# Interface mutations in a nanobody designed against ribosomal protein bL21

## The starting design

The starting design is a 117-residue nanobody modelled against bL21, a protein of the bacterial large ribosomal subunit. All structures and effects on binding described here are computed rather than measured. Residues are numbered sequentially along each chain, without an antibody numbering scheme.

Target sequence: MYAIIESGGMQFRVEPGLKLNVPRIQAEEGDPVKLDRVMLVADGEKVSVGNPLVEGASVDAQVVEHGRGSKITVYKRKKRKGYEKTIGHRQDYTRIEIKSINT

Starting nanobody: QVQLQESGGGLVQAGGSLRLSCKASGITYDIFLMTWYRQAPGKERELVALILNGVKTHTVDSVKGRFTISRDNVQNTVYLEMNNLKPEDTAVYYCNALLEGEVAGYWGQGTQVTVSS

Here is the predicted structure of the unmutated complex.
């Protein structure tokens, strides 16, 4: 059984027991988190597809840790107004463990 | 790098047909799931159809019987055949590929479909 979820503008395939990094969620380490933007649920041959979300579906997860991913530098030139500031960008993430997929 | 390229969009009158293509290149693993989404102006992106493991297909109720998804496994290309098109089908159509062993999918840039009355 797996689900496709949306979190932080990204889409993820998840199943119970999976640990993955998602865009930062406001929660403390060890806290339960309910992920309610479920786009698809597959249970063997049975596939429930959302339009755009599967009604009544959610994913229970637990926060493992928060952190920062690898440095990612995004250079974006603003139009000329004297000068342009280049800012290094790091991805804040939350590592979660998937506990269950609820339908 | 993995790249998805949609094609086949355009302007068509109501009742007409179009065939969209999504070609995947630069892939290092088999494709687990290919999905077509669409997004109309001012609306959320919605799922239209998917093909799982290259063989199992599903379409949402709003397009059931009108749209058919298929895949050419040799060319890593997924097709969306759209028949009996309605103005409500007007949107940018995107494909998404989720590779075997990967968690996050890849998006194409989209192709515009416009259905006139």

In CDR1, Phe32 rests on target Tyr2 and Arg13, and Leu33 on target Ile4. In CDR2, Leu50 and His58 meet target Leu40 and Val49, respectively, while Lys56 forms a salt bridge with target Glu45. CDR3 lies against target Phe12 and Arg13, with Glu102 and Val103 making backbone hydrogen bonds to the arginine. Framework residues Tyr37, Leu47 and Trp107 contact target Met39, Val49 and Gln11, respectively, and Glu44 pairs with target Arg37.

Every mutation is in the binder, and each mutant is compared with the current lead, initially this design.

## Leucine 99 to proline, glutamate 100 to serine and glycine 105 to phenylalanine

For the binder carrying these CDR3 mutations, predicted association with the target is favored over the starting design. Gly105 only grazes target Gln11, whereas Phe105 packs against Ile4, Gln11 and Phe12 and forms a backbone hydrogen bond with Gln11. Pro99 gives up leucine's faint contact with target Arg13, and position 100 stays off the target.

The pose shifts: binder Tyr37 and Asn96 gain hydrogen bonds to Gln11, and Arg45 pairs with target Glu6, while Glu102 loses its bond to Arg13. Covering a hydrophobic patch with the new ring plausibly helps, although the mutations are not separated. All three are carried forward.

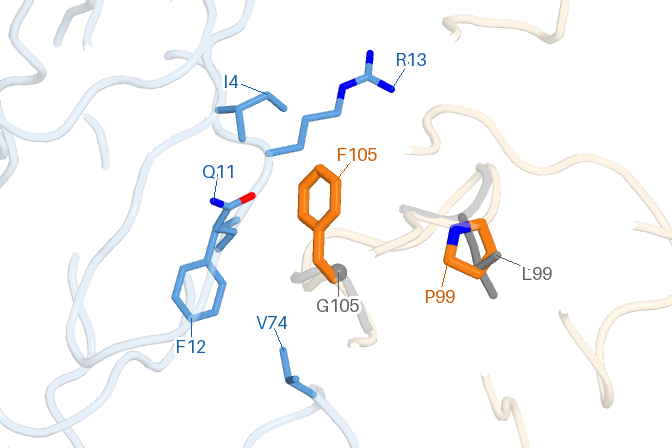
Glycine 105 to phenylalanine and leucine 99 to proline near target Ile4, Gln11, Phe12 and Arg13, with the old binder overlaid on the new pose (old side chains gray, new orange, target blue). Dashes in these pictures mark polar contacts in a single prediction; the description keeps to bonds found in a majority of the models.

## Phenylalanine 32 to glutamate and lysine 56 to phenylalanine

Following these mutations, the complex is predicted to be more stable. In CDR1, Glu32 preserves packing on target Arg13 and adds a salt bridge to it, along with a hydrogen bond to Tyr2. In CDR2, Lys56, by now hardly reaching target Glu45, gives way to a ring lying on Val47 and Val49.

The binder repositions, bringing its Leu52 onto target Val47 but losing the Glu44 salt bridge, Leu47 packing and Phe105 backbone bond. Each new side chain suits its surroundings, so either could contribute. Both enter the current lead.

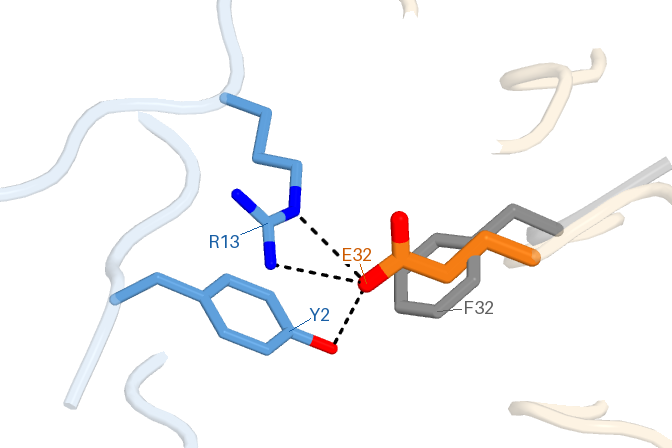
Phenylalanine 32 to glutamate beside target Tyr2 and Arg13.

## Leucine 33 to isoleucine

Under this CDR1 mutation, predicted affinity goes up. Leu33 has only a marginal contact with target Ile4 at this stage, and isoleucine packs against it. As the pose adjusts, binder Leu52 reaches target Leu40, Trp107 packs on Gln11, and Phe105 recovers its backbone bond. Glu32 loses its bond to Tyr2, and Phe56 leaves Val49. Moving a branch in the side chain seems to reseat the wider interface. Ile33 is retained.

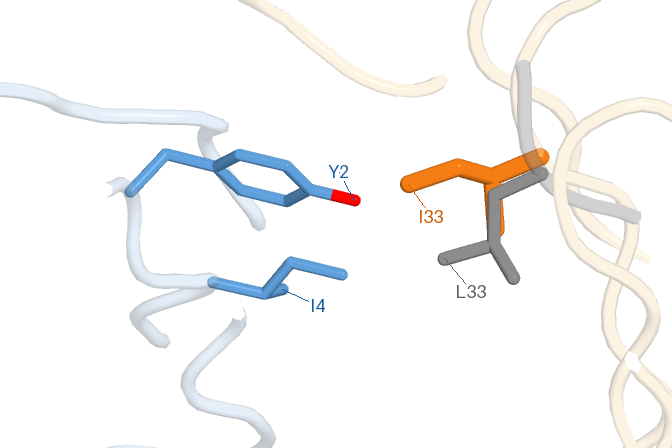
Leucine 33 to isoleucine beside target Tyr2 and Ile4.

## Glutamate 32 to leucine and phenylalanine 56 to glycine

Swapping in these residues is expected to leave a much weaker binder. Leu32 cannot form the salt bridge and merely brushes target Tyr2 and Arg13. Gly56 has no side chain to cover target Val47, and binder Leu50 loses contact with Val49. Charge pairing and hydrophobic packing disappear together, so their shares of the loss are unresolved. The current lead stands.

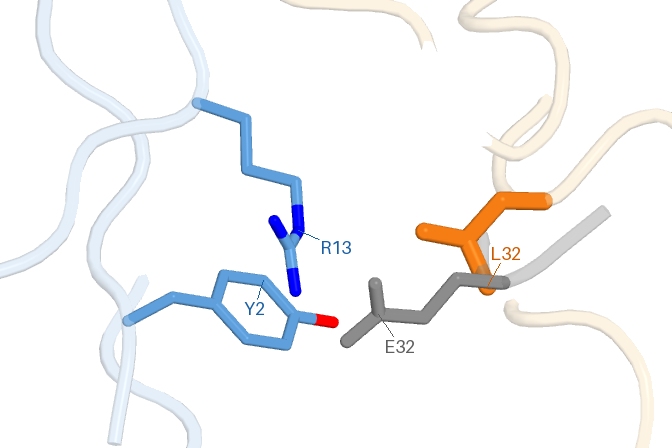
Glutamate 32 to leucine beside target Tyr2 and Arg13.

## Leucine 52 to histidine and phenylalanine 105 to threonine

Modelling this pair suggests far poorer binding. The mutant has no reliable placement, so explanations rest on the lead's contacts. There, Leu52 covers target Leu40 and Val47, and Phe105 spans Ile4, Gln11 and Phe12. Histidine is more polar than leucine and threonine much smaller than phenylalanine, which may compromise both patches. Neither is kept.

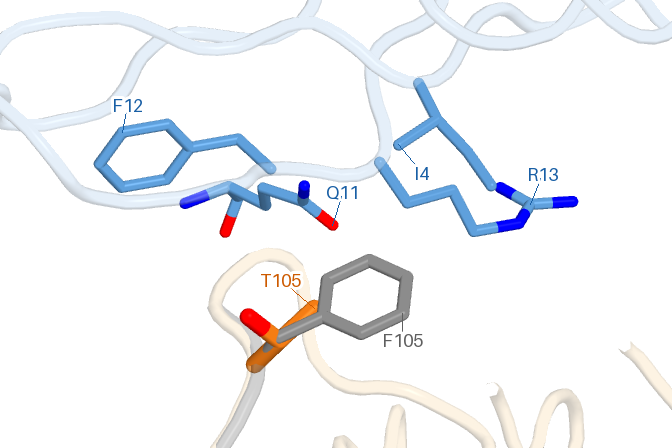
Phenylalanine 105 to threonine, overlaid on the lead's pose near target Ile4, Gln11, Phe12 and Arg13.

## Leucine 50 to isoleucine, phenylalanine 56 to tryptophan and threonine 57 to isoleucine

These CDR2 mutations are predicted to make the nanobody bind better. Trp56 covers both target Val47 and Val49, where phenylalanine reaches only Val47. Position 50 trades packing on Val49 for a light touch on Leu40, and position 57 makes no lasting contact before or after. The broader indole ring is a plausible contributor, though it is not tested alone. All three join the current lead.

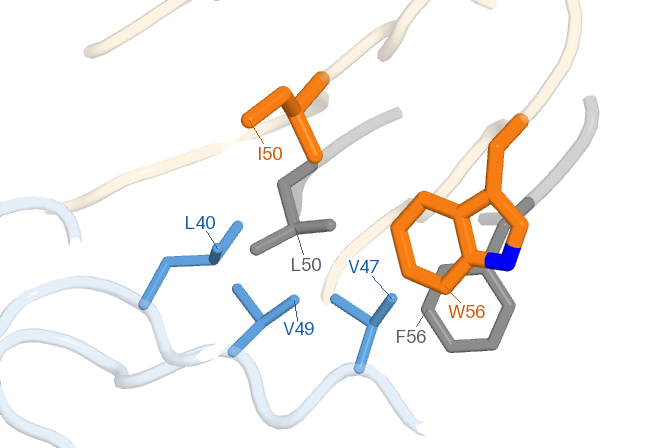
Phenylalanine 56 to tryptophan and leucine 50 to isoleucine near target Leu40, Val47 and Val49.

## Glutamate 32 to aspartate, leucine 98 to tryptophan and valine 103 to glutamine

For this mutant, predicted association is strongly disfavored relative to the current lead, and the pose is uncertain. All three original residues engage target Arg13: Glu32 by charge, Leu98 by packing and Val103 through its backbone. Aspartate may fall short, tryptophan may crowd the site, and glutamine is a polar substitute for valine's packing on target Leu18. The lead is unchanged.

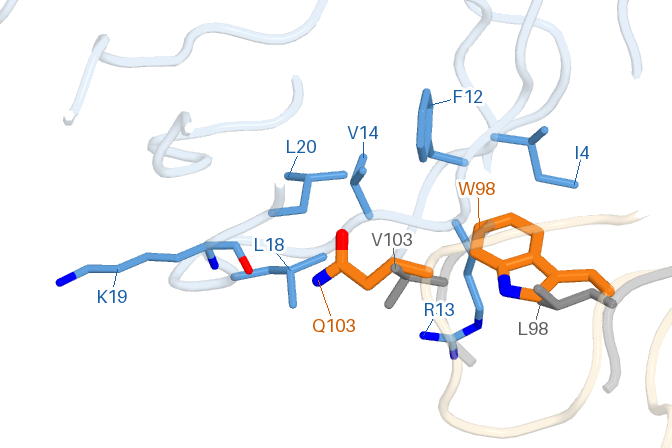
Leucine 98 to tryptophan and valine 103 to glutamine, overlaid on the lead's pose near target Phe12, Arg13 and Leu18.

## Tryptophan 56 to phenylalanine and phenylalanine 105 to alanine

Following these mutations, the modelled complex is much less stable, with no dependable pose. Both shrink side chains that cover the target, at Val47 and Val49 for position 56 and around Ile4 and Phe12 for position 105. Phe56 served in earlier leads, which casts suspicion on Ala105 without isolating it. Both are discarded.

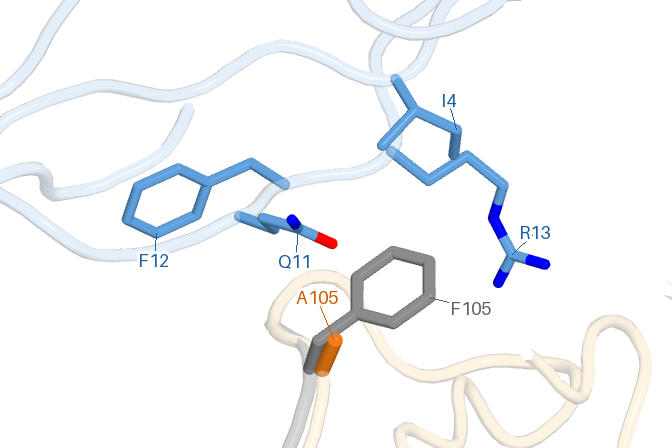
Phenylalanine 105 to alanine near target Ile4, Gln11, Phe12 and Arg13.

## Glutamate 32 to leucine, isoleucine 50 to proline and leucine 52 to threonine

Under these mutations, computed affinity drops sharply, and the binder cannot be placed with confidence. Leu32 removes the charge facing target Arg13, and Thr52 offers less hydrophobic surface to Leu40 and Val47. Ile50 contributes little contact, but proline could distort its strand. None is adopted.

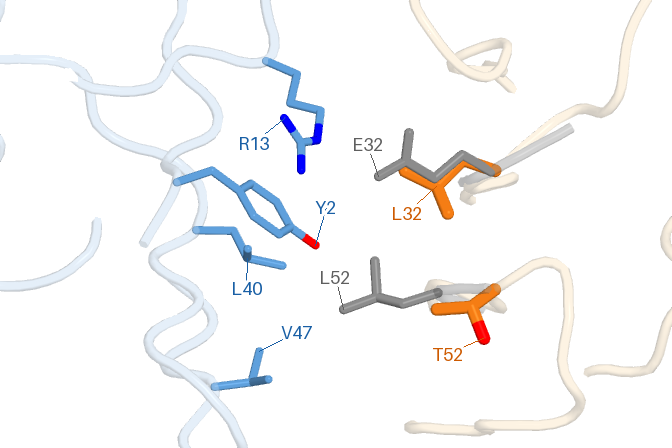
Glutamate 32 to leucine and leucine 52 to threonine, overlaid on the lead's pose near target Tyr2, Arg13, Leu40 and Val47.

## Leucine 52 to methionine, leucine 98 to valine and tyrosine 106 to aspartate

Introducing these residues is expected to give a far weaker binder, and no clear pose emerges. Methionine offers target Leu40 and Val47 a more flexible partner, while valine shortens the side chain against Arg13. Tyr106 in CDR3 has no persistent target contact. The contacts alone do not explain so large a loss, and the current lead remains.

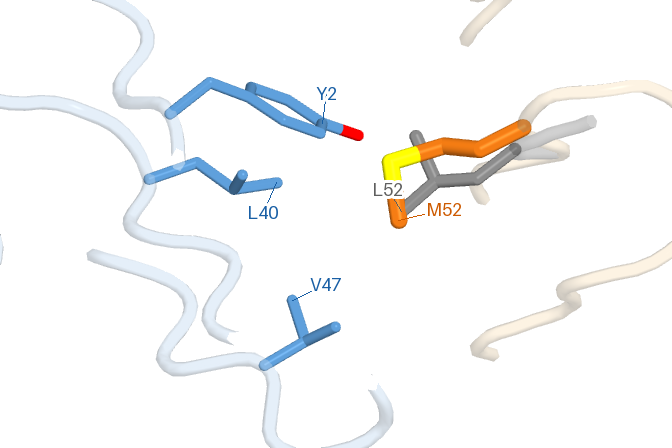
Leucine 52 to methionine near target Tyr2, Leu40 and Val47.

## Leucine 98 to glutamate, valine 103 to glutamine and phenylalanine 105 to serine

Prediction for this CDR3 mutant suggests much poorer binding, without a settled pose. Three hydrophobic side chains that cover target Ile4, Phe12, Arg13 and Leu18 become polar together. Glu98 could in principle pair with Arg13, but any such benefit appears insufficient. The mutant is set aside.

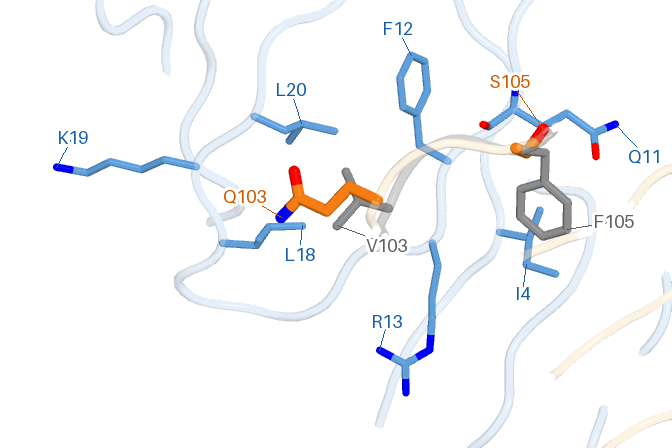
Phenylalanine 105 to serine and valine 103 to glutamine, overlaid on the lead's pose near target Ile4, Phe12, Arg13 and Leu18.

## Leucine 52 to phenylalanine, histidine 58 to lysine and phenylalanine 105 to tyrosine

These mutations are predicted to make the nanobody bind far worse, leaving its position uncertain. Phe52 adds bulk by target Leu40 and Val47, Lys58 replaces a CDR2 ring on Val49 with a charged chain, and Tyr105 adds a hydroxyl near Ile4 and Phe12. Any could disturb the packing. None is carried forward.

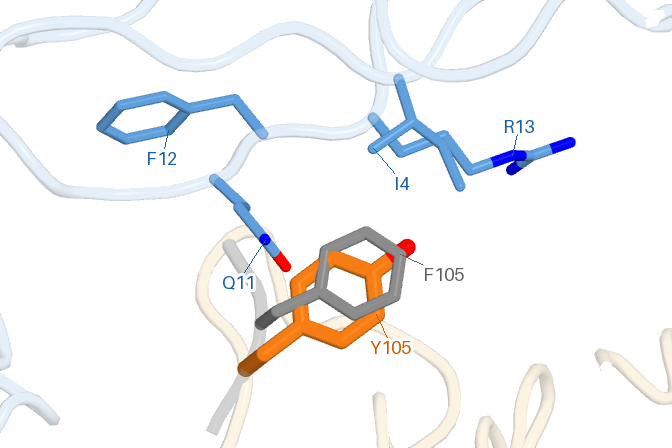
Phenylalanine 105 to tyrosine near target Ile4, Gln11, Phe12 and Arg13.

## Leucine 52 to isoleucine, leucine 98 to isoleucine and phenylalanine 105 to glutamine

For the binder carrying these mutations, computed association is heavily disfavored relative to the current lead, and no credible pose results. The isoleucines preserve hydrophobicity but alter the shapes presented to target Leu40, Val47 and Arg13. Gln105 is chemically the largest departure, putting an amide where a ring covers Ile4 and Phe12. The lead stays as it is.

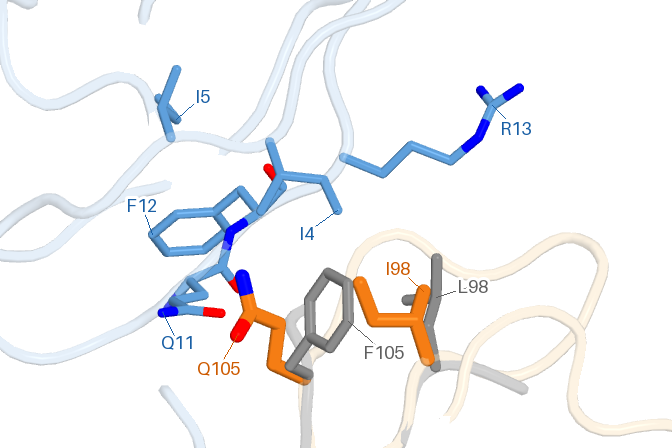
Phenylalanine 105 to glutamine and leucine 98 to isoleucine, overlaid on the lead's pose near target Ile4, Gln11, Phe12 and Arg13.

## Leucine 98 to phenylalanine and phenylalanine 105 to tryptophan

Following these mutations, the complex is predicted to be far less stable, with its arrangement unresolved. Both enlarge CDR3 side chains facing the target strand from Gln11 to Arg13. Hydrophobic character is preserved, so crowding is a reasonable inference. Neither is retained.

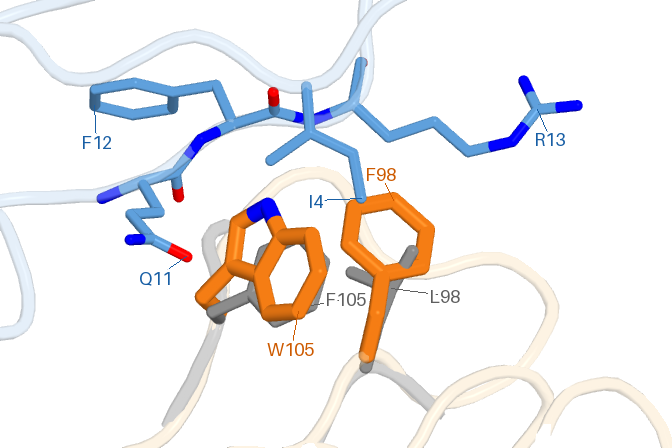
Phenylalanine 105 to tryptophan and leucine 98 to phenylalanine, overlaid on the lead's pose near target Ile4, Gln11, Phe12 and Arg13.

## Isoleucine 33 to phenylalanine, leucine 52 to arginine and phenylalanine 105 to alanine

Under these mutations, predicted affinity goes down. Ile33 now only skims target Tyr2 and Ile4, whereas Phe33 packs on both and on Leu40. Arg52 leaves Leu40, keeps Val47, and hydrogen bonds to target Tyr2 and the Gly44 backbone. Ala105 holds the backbone bond to Gln11 but loses the ring's packing.

In the shifted pose, binder Glu32 bonds to Tyr2, Leu98 reaches Ile4 and the Pro99 backbone bonds to Arg13, while Asn96 releases Gln11. Ala105 is thus compatible with a defined pose here, but the new contacts apparently fail to offset those lost. The current lead stands.

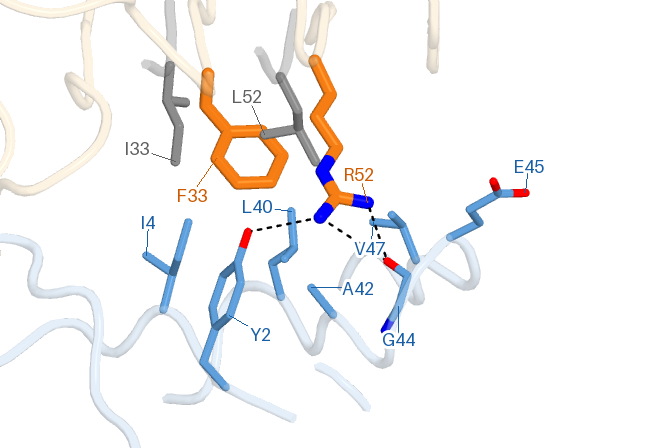
Leucine 52 to arginine and isoleucine 33 to phenylalanine near target Tyr2, Ile4, Leu40, Gly44 and Val47.

## Glutamate 32 to tryptophan

Swapping in tryptophan is expected to leave a much weaker binder. Trp32 packs on target Tyr2 and Arg13 but cannot form the salt bridge, and the pose shifts, taking binder Leu52 off target Leu40. This single mutation shows that glutamate is preferred here, probably for its charge, although tryptophan's bulk may also matter. Glu32 is kept.

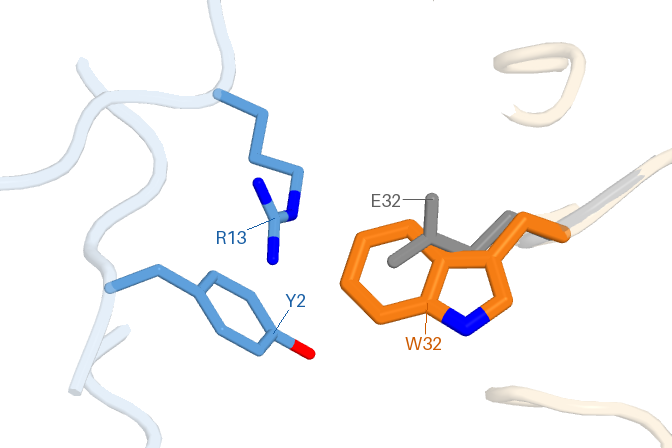
Glutamate 32 to tryptophan beside target Tyr2 and Arg13.

## The final design

The best design is the lead completed by the mutations at positions 50, 56 and 57. It differs from the start by Glu32, Ile33, Ile50, Trp56, Ile57, Pro99, Ser100 and Phe105. It is predicted to bind far better, with a confidently modelled interface.

Final nanobody: QVQLQESGGGLVQAGGSLRLSCKASGITYDIEIMTWYRQAPGKERELVAIILNGVWIHTVDSVKGRFTISRDNVQNTVYLEMNNLKPEDTAVYYCNALPSGEVAFYWGQGTQVTVSS

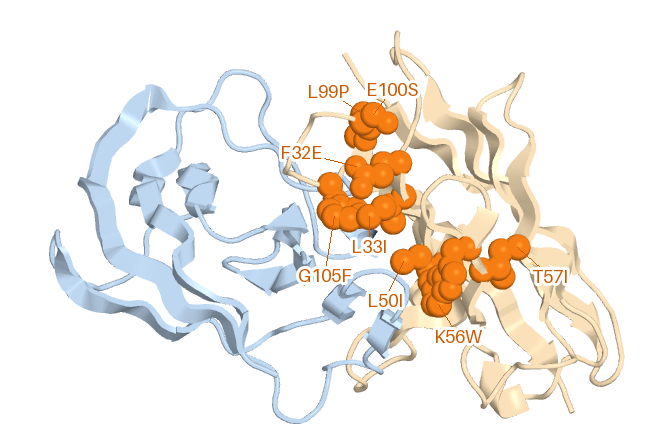
The final complex, with the target pale blue, the binder pale orange and side chains that differ from the start as orange spheres.

## What the target asks of a binder

At the target strand from Gln11 to Arg13, the predictions favor backbone pairing through binder positions 103 and 105, with Tyr37 and Asn96 hydrogen bonding to Gln11. They favor phenylalanine at 105 over target Ile4 and Phe12, valine at 103 against Leu18, and glutamate at 32 beside leucine at 98 to engage Arg13. Isoleucine is preferred to leucine at 33.

Across target Leu40, Val47 and Val49, they favor hydrophobic cover from binder Leu52 and a large aromatic residue at 56, supported by Leu47 and His58. Binder Glu44 adds a salt bridge to target Arg37.

The predictions disfavor replacing Glu32 with a hydrophobic residue, stripping the ring from 56, and altering the size, shape or polarity of 52, 98 or 105. Apart from the single mutations at 32 and 33, these preferences come from combined changes and remain less certain for any one position.